# Side-chain changes in a minibinder against lipoate–protein ligase

The target is a lipoate–protein ligase from Nitrososphaerota.

Target sequence: MKNLANIFKAKKLIKISMSYDNKKNVIGSIKITGDFFIHPEETLETLEDNLANTKLERNEISKKVEESLKNSEAFGFDVNSMTDAIMGCLKNE

Starting minibinder: KLYRRFLEDIKQELQAKRATITSGEVAAAIDELLVVIDASLAQPGEPEENIMDFIEDKFYAILQQ

Co-folded model of the target and the binder:
Amino acid sequence: MKNLANIFKAKKLIKISMSYDNKKNVIGSIKITGDFFIHPEETLETLEDNLANTKLERNEISKKVEESLKNSEAFGFDVNSMTDAIMGCLKNE
Amino acid sequence: KLYRRFLEDIKQELQAKRATITSGEVAAAIDELLVVIDASLAQPGEPEENIMDFIEDKFYAILQQ
Repeated sequence: MKNLANIFKAKKLIKISMSYDNKKNVIGSIKITGDFFIHPEETLETLEDNLANTKLERNEISKKVEESLKNSEAFGFDVNSMTDAIMGCLKNE
Repeated sequence: KLYRRFLEDIKQELQAKRATITSGEVAAAIDELLVVIDASLAQPGEPEENIMDFIEDKFYAILQQ
């Protein structure tokens, strides 16, 4: 397991840290913070939980982000910018 | 509270980065930002929007160096 991180400037700042299994190309656990708004606030923990053990590939991440945000409101990012923030962890490896 | 989670997370990262730096402009910027973050966390309510924007912008600038 490797520790990856990224700081991404969407409309608001998104900060990602994760454990990553490079043998399986999957996220172990992930923490997402930032100066964005998400309502209900539980949505962020749901997103983190849904991304655990997900293959770190753009299409897989984008689908999980979109599904997790389906019944919520987010300000300061959208599906694409959150996906970019998460995928950016591989560039900082 | 989401804003407190953010402030506590960046405080920890700033402290870790500060520990690797002896002196200079980055060290001074970290010290200044930590004072603002600690003051904001000591308040019983949410910081005003301009304070949160200041914290975000300064944190981002520090990490780009």

All structures and binding outcomes here are computed predictions, not measurements.

## 1. D9Q

Binder Asp9, in helix 1, forms salt bridges with target Lys15 and Lys31 and a hydrogen bond with Thr33. Carrying D9Q, the modelled complex appears less stable than that of the parent, the best design so far. The variant cannot be placed reliably, but a neutral amide probably serves two lysines less well than a carboxylate.

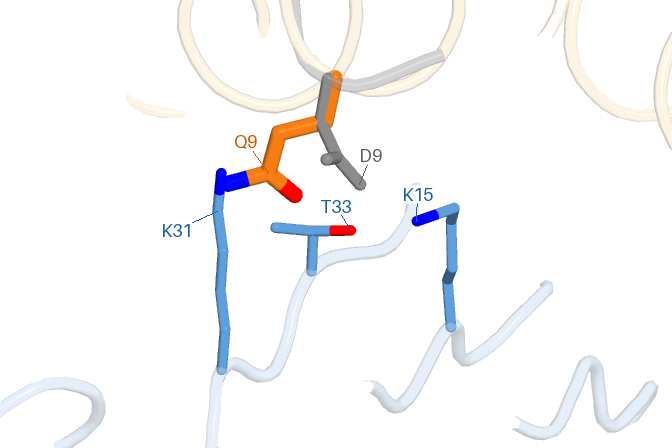
D9Q overlaid on the parent's pose, with the old side chain gray, the new one orange, and target Lys15, Lys31 and Thr33 blue. Only one of the repeated predictions is pictured each time, with dashes for its possible hydrogen bonds; the text goes by what most predictions agree on, which may be fewer bonds.

## 2. L2R

Binder Leu2, early in helix 1, rests against target Phe36, Ile38 and Glu41. The L2R variant is predicted to bind worse than the parent and is set aside. Its pose is uncertain, though a long, charged side chain may be a poor match for this partly hydrophobic patch.

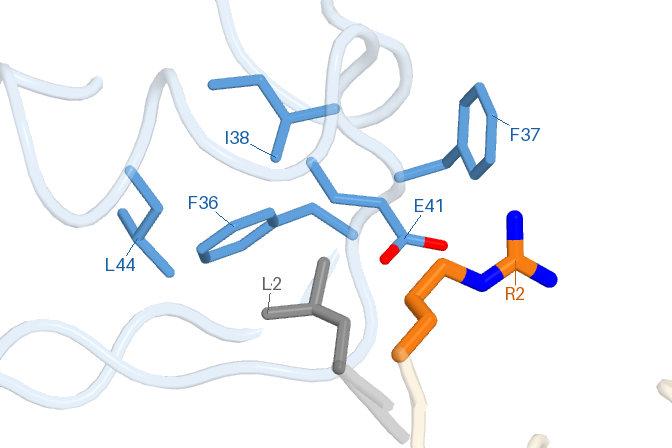
L2R with target Phe36, Phe37, Ile38, Glu41 and Leu44.

## 3. E56S

Binder Glu56, in helix 3, pairs with target Lys9, touches Leu13 and hydrogen-bonds to its backbone, and lies near the like-charged Asp35. The prediction flags E56S for a large affinity gain, and this variant becomes the parent.

Ser56 gives up those contacts and hydrogen-bonds to target Asp35. Elsewhere, binder Tyr3 now meets target Asp35 and binder Arg5 meets target Lys31, although binder Glu46 approaches the target's acidic Glu41. Replacing repulsion at Asp35 with a hydrogen bond seems to outweigh the lost salt bridge.

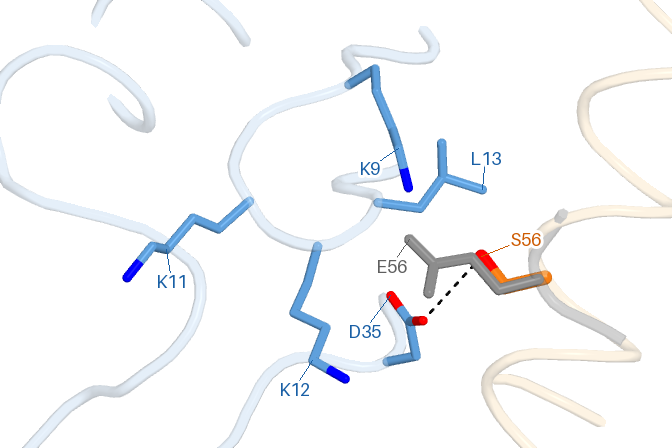
E56S with target Lys9, Lys11, Lys12, Leu13 and Asp35.

## 4. L2R

In the new parent, binder Leu2 contacts target Ile38, Glu41 and Leu44. L2R gives a worse predicted binder here too, so leucine stays. Arg2 leaves all three partners for target Phe37, and binder Met52 loses contact with target Asp35. Arginine forms no salt bridge with Glu41, suggesting that a nearby opposite charge is not enough to hold it in place.

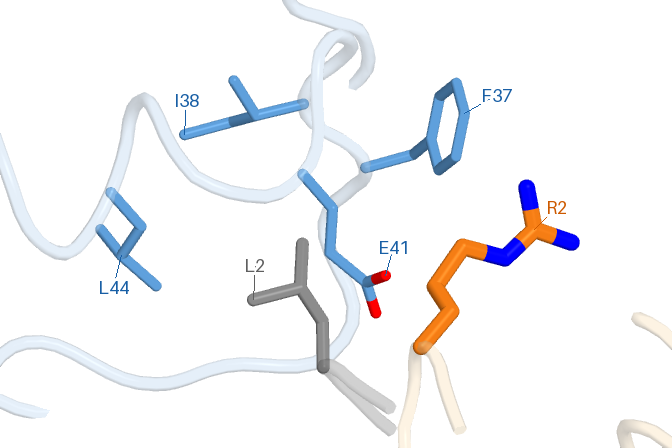
L2R with target Phe37, Ile38, Glu41 and Leu44.

## 5. K1L/R5H

Binder Lys1 only grazes target Glu41. Binder Arg5 lies against target Lys31 and Thr33, hydrogen-bonds to the Ile32 backbone and forms a salt bridge with Glu48. With K1L/R5H, the modelled complex appears far less stable, and the parent is retained.

Leu1 has no lasting contact, and His5 just brushes target Thr33. The salt bridge from binder Asp9 to target Lys31 also disappears. Histidine, shorter and mostly neutral, probably cannot sustain arginine's network, although the two changes are not tested separately.

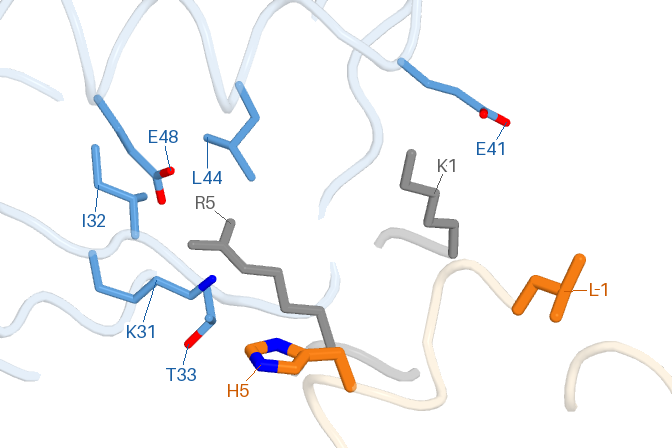
K1L/R5H with target Lys31, Ile32, Thr33, Glu41, Leu44 and Glu48.

## 6. F6G

Binder Phe6, in helix 1, covers target Leu13, Thr33, Gly34 and Asp35. The F6G variant is predicted to be a far worse binder than the parent and is dropped. No dependable pose emerges. Glycine removes the whole ring and tends to destabilize helices, so both packing and helix shape may suffer.

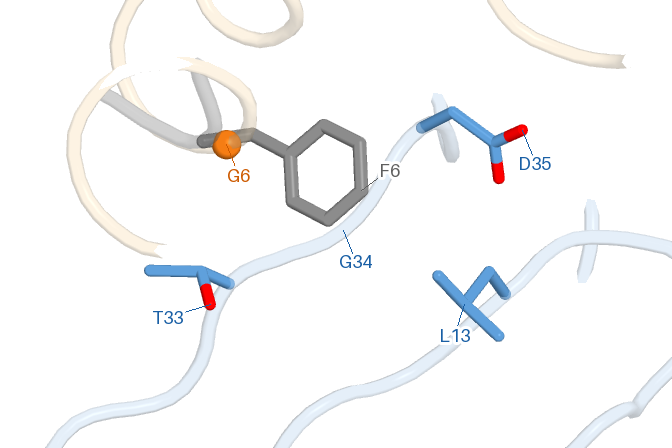
F6G with target Leu13, Thr33, Gly34 and Asp35.

## 7. R5K/F6Q

Together, binder Arg5 and Phe6 span the target from Lys31 to Asp35 and also reach Glu48 and Leu13. R5K/F6Q is flagged for a large predicted affinity loss, and neither change is kept.

The pose is too uncertain to assign contacts. Lysine preserves the charge but offers fewer hydrogen bonds, while glutamine lacks the broad aromatic face. Either difference could contribute.

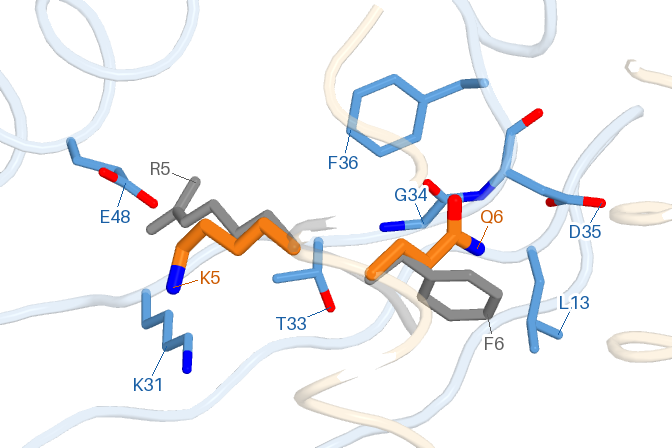
R5K/F6Q overlaid on the parent's pose, with target Leu13, Lys31, Thr33, Gly34, Asp35, Phe36 and Glu48.

## 8. Y3K/Y60K

Binder Tyr3, in helix 1, touches target Asp35, while binder Tyr60, in helix 3, lies across target Ile7, Lys9 and Leu13. Y3K/Y60K yields a far worse predicted binder, so both tyrosines stay.

Lys3 finds no stable partner, Lys60 keeps only target Leu13, and binder Phe59 loses its contact with that leucine. Reduced aromatic packing is a plausible cause, but the cost cannot be divided between the changes.

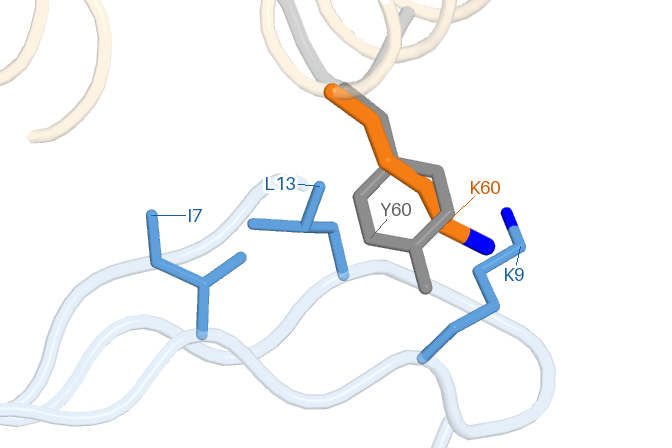
Y60K with target Ile7, Lys9 and Leu13.

## 9. L2K

Binder Leu2 still sits against target Ile38, Glu41 and Leu44. Carrying L2K, the computed complex appears less stable, and the parent stands. Like arginine, Lys2 moves to target Phe37, and binder Met52 again parts from target Asp35. The matching behavior suggests that long, positive side chains do not settle into leucine's site.

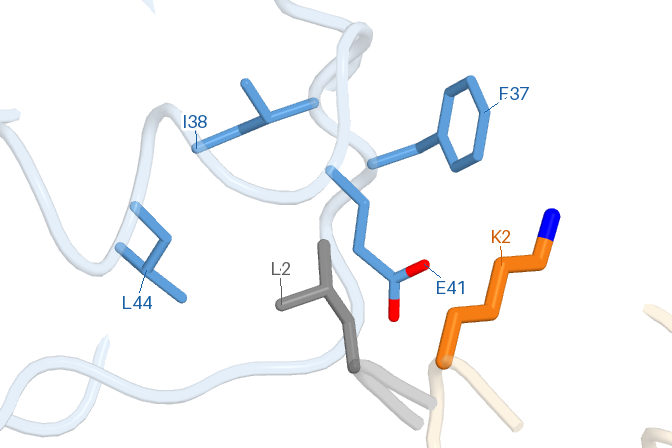
L2K with target Phe37, Ile38, Glu41 and Leu44.

## 10. E13D

Binder Glu13, in helix 1, leans on target Lys15 and forms a salt bridge with it. The E13D variant is predicted to bind better than the parent and replaces it, carrying E56S along. Asp13 makes the same contacts, so these do not explain the gain. A shorter side chain might lose less freedom of movement on binding.

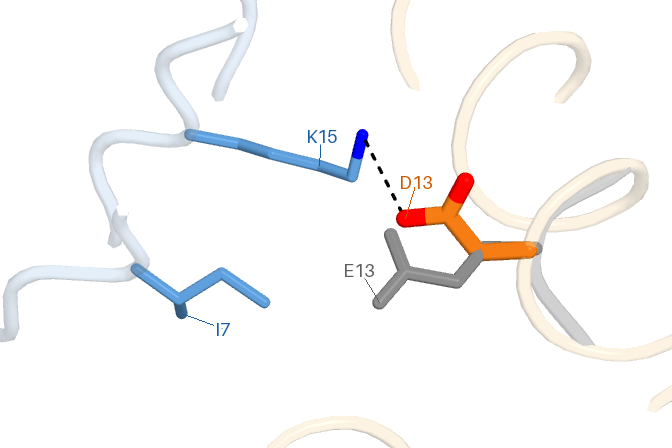
E13D with target Ile7 and Lys15.

## 11. L2N/T20V

Binder Leu2 contacts target Ile38, Glu41 and Leu44, whereas binder Thr20, farther along helix 1, has no consistent target contact. The prediction flags L2N/T20V as leaving affinity about the same, and the parent is kept.

Asn2 hydrogen-bonds to the backbone of target Gly34 and Phe36, perhaps compensating for leucine's lost packing. Val20 remains unengaged.

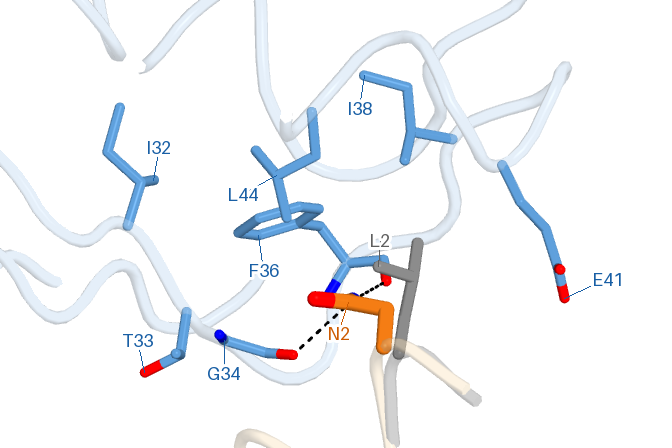
L2N with target Ile32, Thr33, Gly34, Phe36, Ile38, Glu41 and Leu44.

## 12. L2N

Here only binder Leu2 changes, beside target Ile38, Glu41 and Leu44. L2N makes essentially no difference to predicted binding and is not carried forward. Asn2 again bonds to the backbone of target Gly34 and Phe36. This position therefore seems to tolerate a compact polar residue that finds partners, and comparison with the previous variant suggests that T20V has little effect.

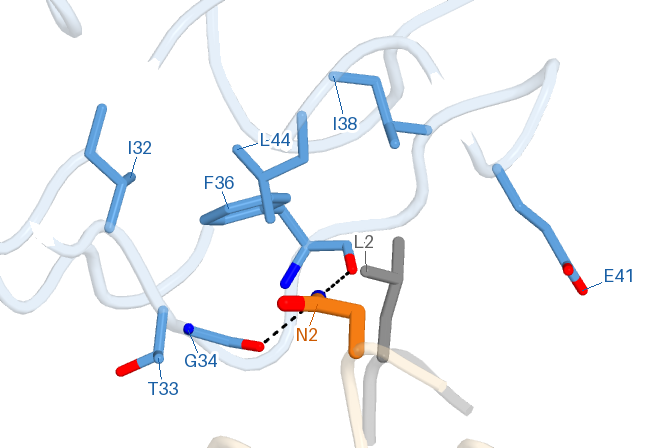
L2N with target Ile32, Thr33, Gly34, Phe36, Ile38, Glu41 and Leu44.

## 13. D9Q/D13W

Binder Asp9 and Asp13 both pair with target Lys15, and Asp9 also engages target Lys31 and Thr33. With D9Q/D13W, the modelled complex appears far less stable than the parent's, so both aspartates stay.

No trustworthy pose is available. Removing both acids probably leaves the target lysines without their partners, and tryptophan's bulk may add to the cost.

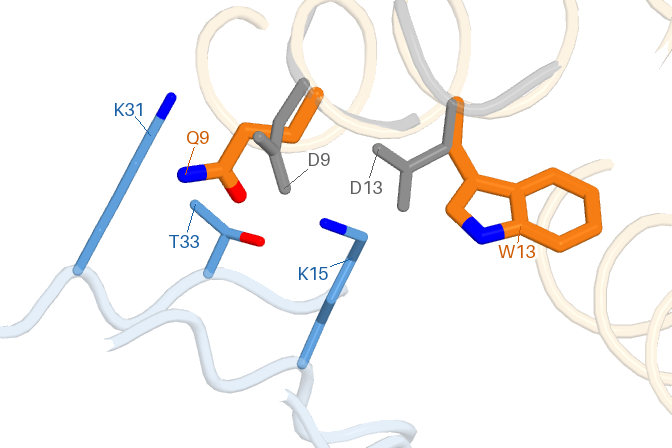
D9Q/D13W overlaid on the parent's pose, with target Lys15, Lys31 and Thr33.

## 14. K1S/L2I

Binder Lys1 skims target Glu41, and binder Leu2 rests on target Ile38, Glu41 and Leu44. The K1S/L2I variant is predicted to be a better binder and becomes the parent.

Ser1 likewise only skims Glu41. Ile2 keeps all three of leucine's partners and adds target Phe36, so its different branching may fit the patch more fully. Neither change is tested alone, however, and the credit belongs to the pair.

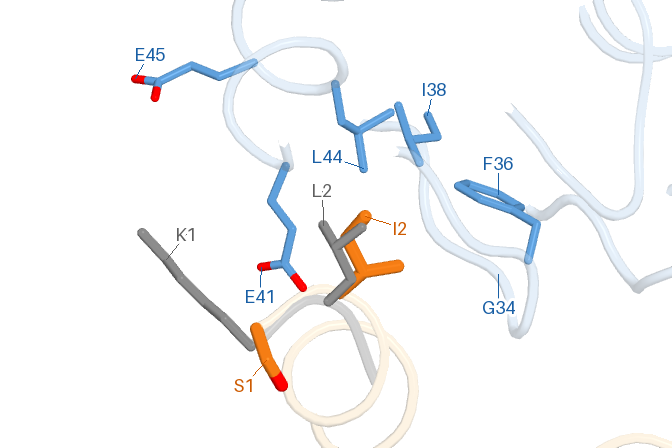
K1S/L2I with target Gly34, Phe36, Ile38, Glu41, Leu44 and Glu45.

## 15. Y3R/L63M

Binder Tyr3 touches target Asp35, and binder Leu63, late in helix 3, touches target Ile7. Y3R/L63M registers as roughly neutral for predicted affinity, leaving the parent in place.

Arg3 contacts target Asp35 and Phe37 and hydrogen-bonds to the Asp35 backbone, but also approaches the positive Lys12. Met63 still meets target Ile7, while binder Ser56 loses its packing against target Asp35. These gains and costs may cancel.

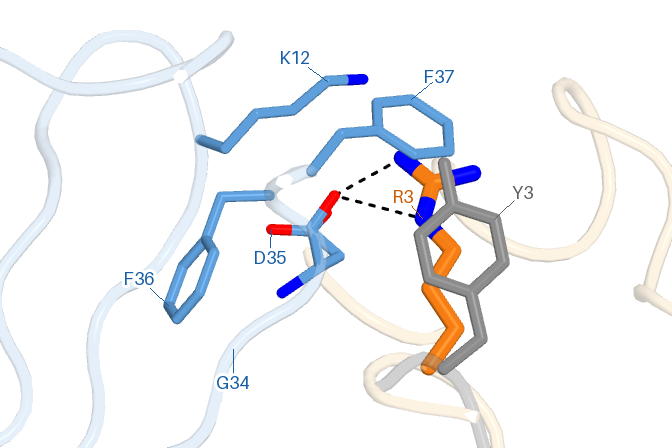
Y3R with target Lys12, Gly34, Asp35, Phe36 and Phe37.

## 16. D9Q

In the current parent, binder Asp9 still bridges target Lys15 and Lys31 and hydrogen-bonds to Thr33. D9Q gives a worse predicted binder and is not kept.

Gln9 touches target Lys15 and Thr33, but both salt bridges and the hydrogen bond are gone. Binder Arg5 now sits near the like-charged target Lys31, and binder Ile10, Phe59 and Tyr60 lose some packing. The carboxylate probably both anchors helix 1 and offsets a cluster of positive charges.

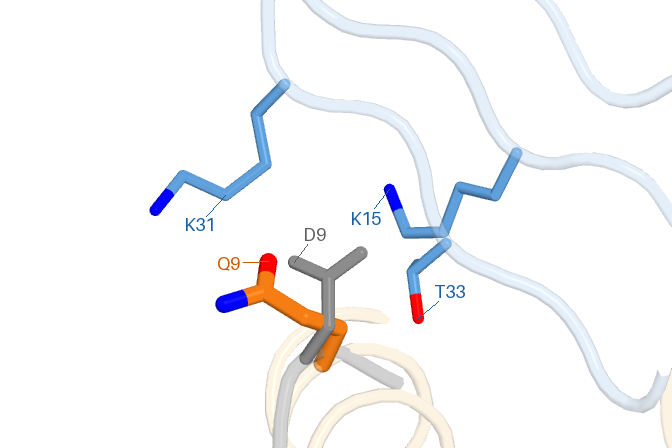
D9Q with target Lys15, Lys31 and Thr33.

## What this target wants from a binder

The best design overall carries K1S/L2I/E13D/E56S and is predicted to bind far better than the start, with a confidently modelled interface.

Final sequence: SIYRRFLEDIKQDLQAKRATITSGEVAAAIDELLVVIDASLAQPGEPEENIMDFISDKFYAILQQ

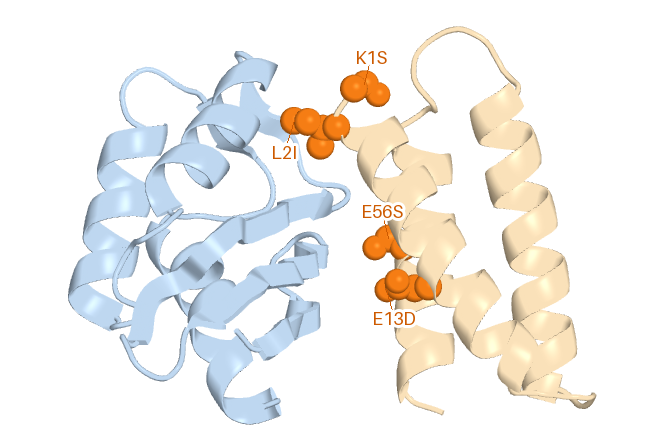
The final complex, with the target pale blue, the binder pale orange, and side chains that differ from the start as orange spheres.

Along binder helix 1, the predictions favor a branched hydrophobic residue at position 2, against target Phe36, Ile38 and Leu44. Isoleucine alongside Ser1 does best, and asparagine can stand in for leucine. They also favor keeping Arg5 to reach target Glu48, the Phe6 ring over target Leu13 and Gly34, and aspartates at 9 and 13 facing target Lys15, with Asp9 also serving Lys31.

On helix 3, they favor a small, neutral hydrogen-bonding residue at position 56, beside target Asp35, where serine gives the largest single predicted gain. Binder Phe59, Tyr60 and Leu63 supply hydrophobic cover around target Ile7 and Leu13. Binder Glu49 and Asp53 pair with target Lys12, and binder Asp57 with target Lys9, though no variant tests these acids.

The predictions argue against long positive side chains at position 2, glutamate at 56, and removing the ring at 6 or the charge at 9. Replacing Arg5 or Tyr60 also looks risky, although that evidence comes only from paired changes.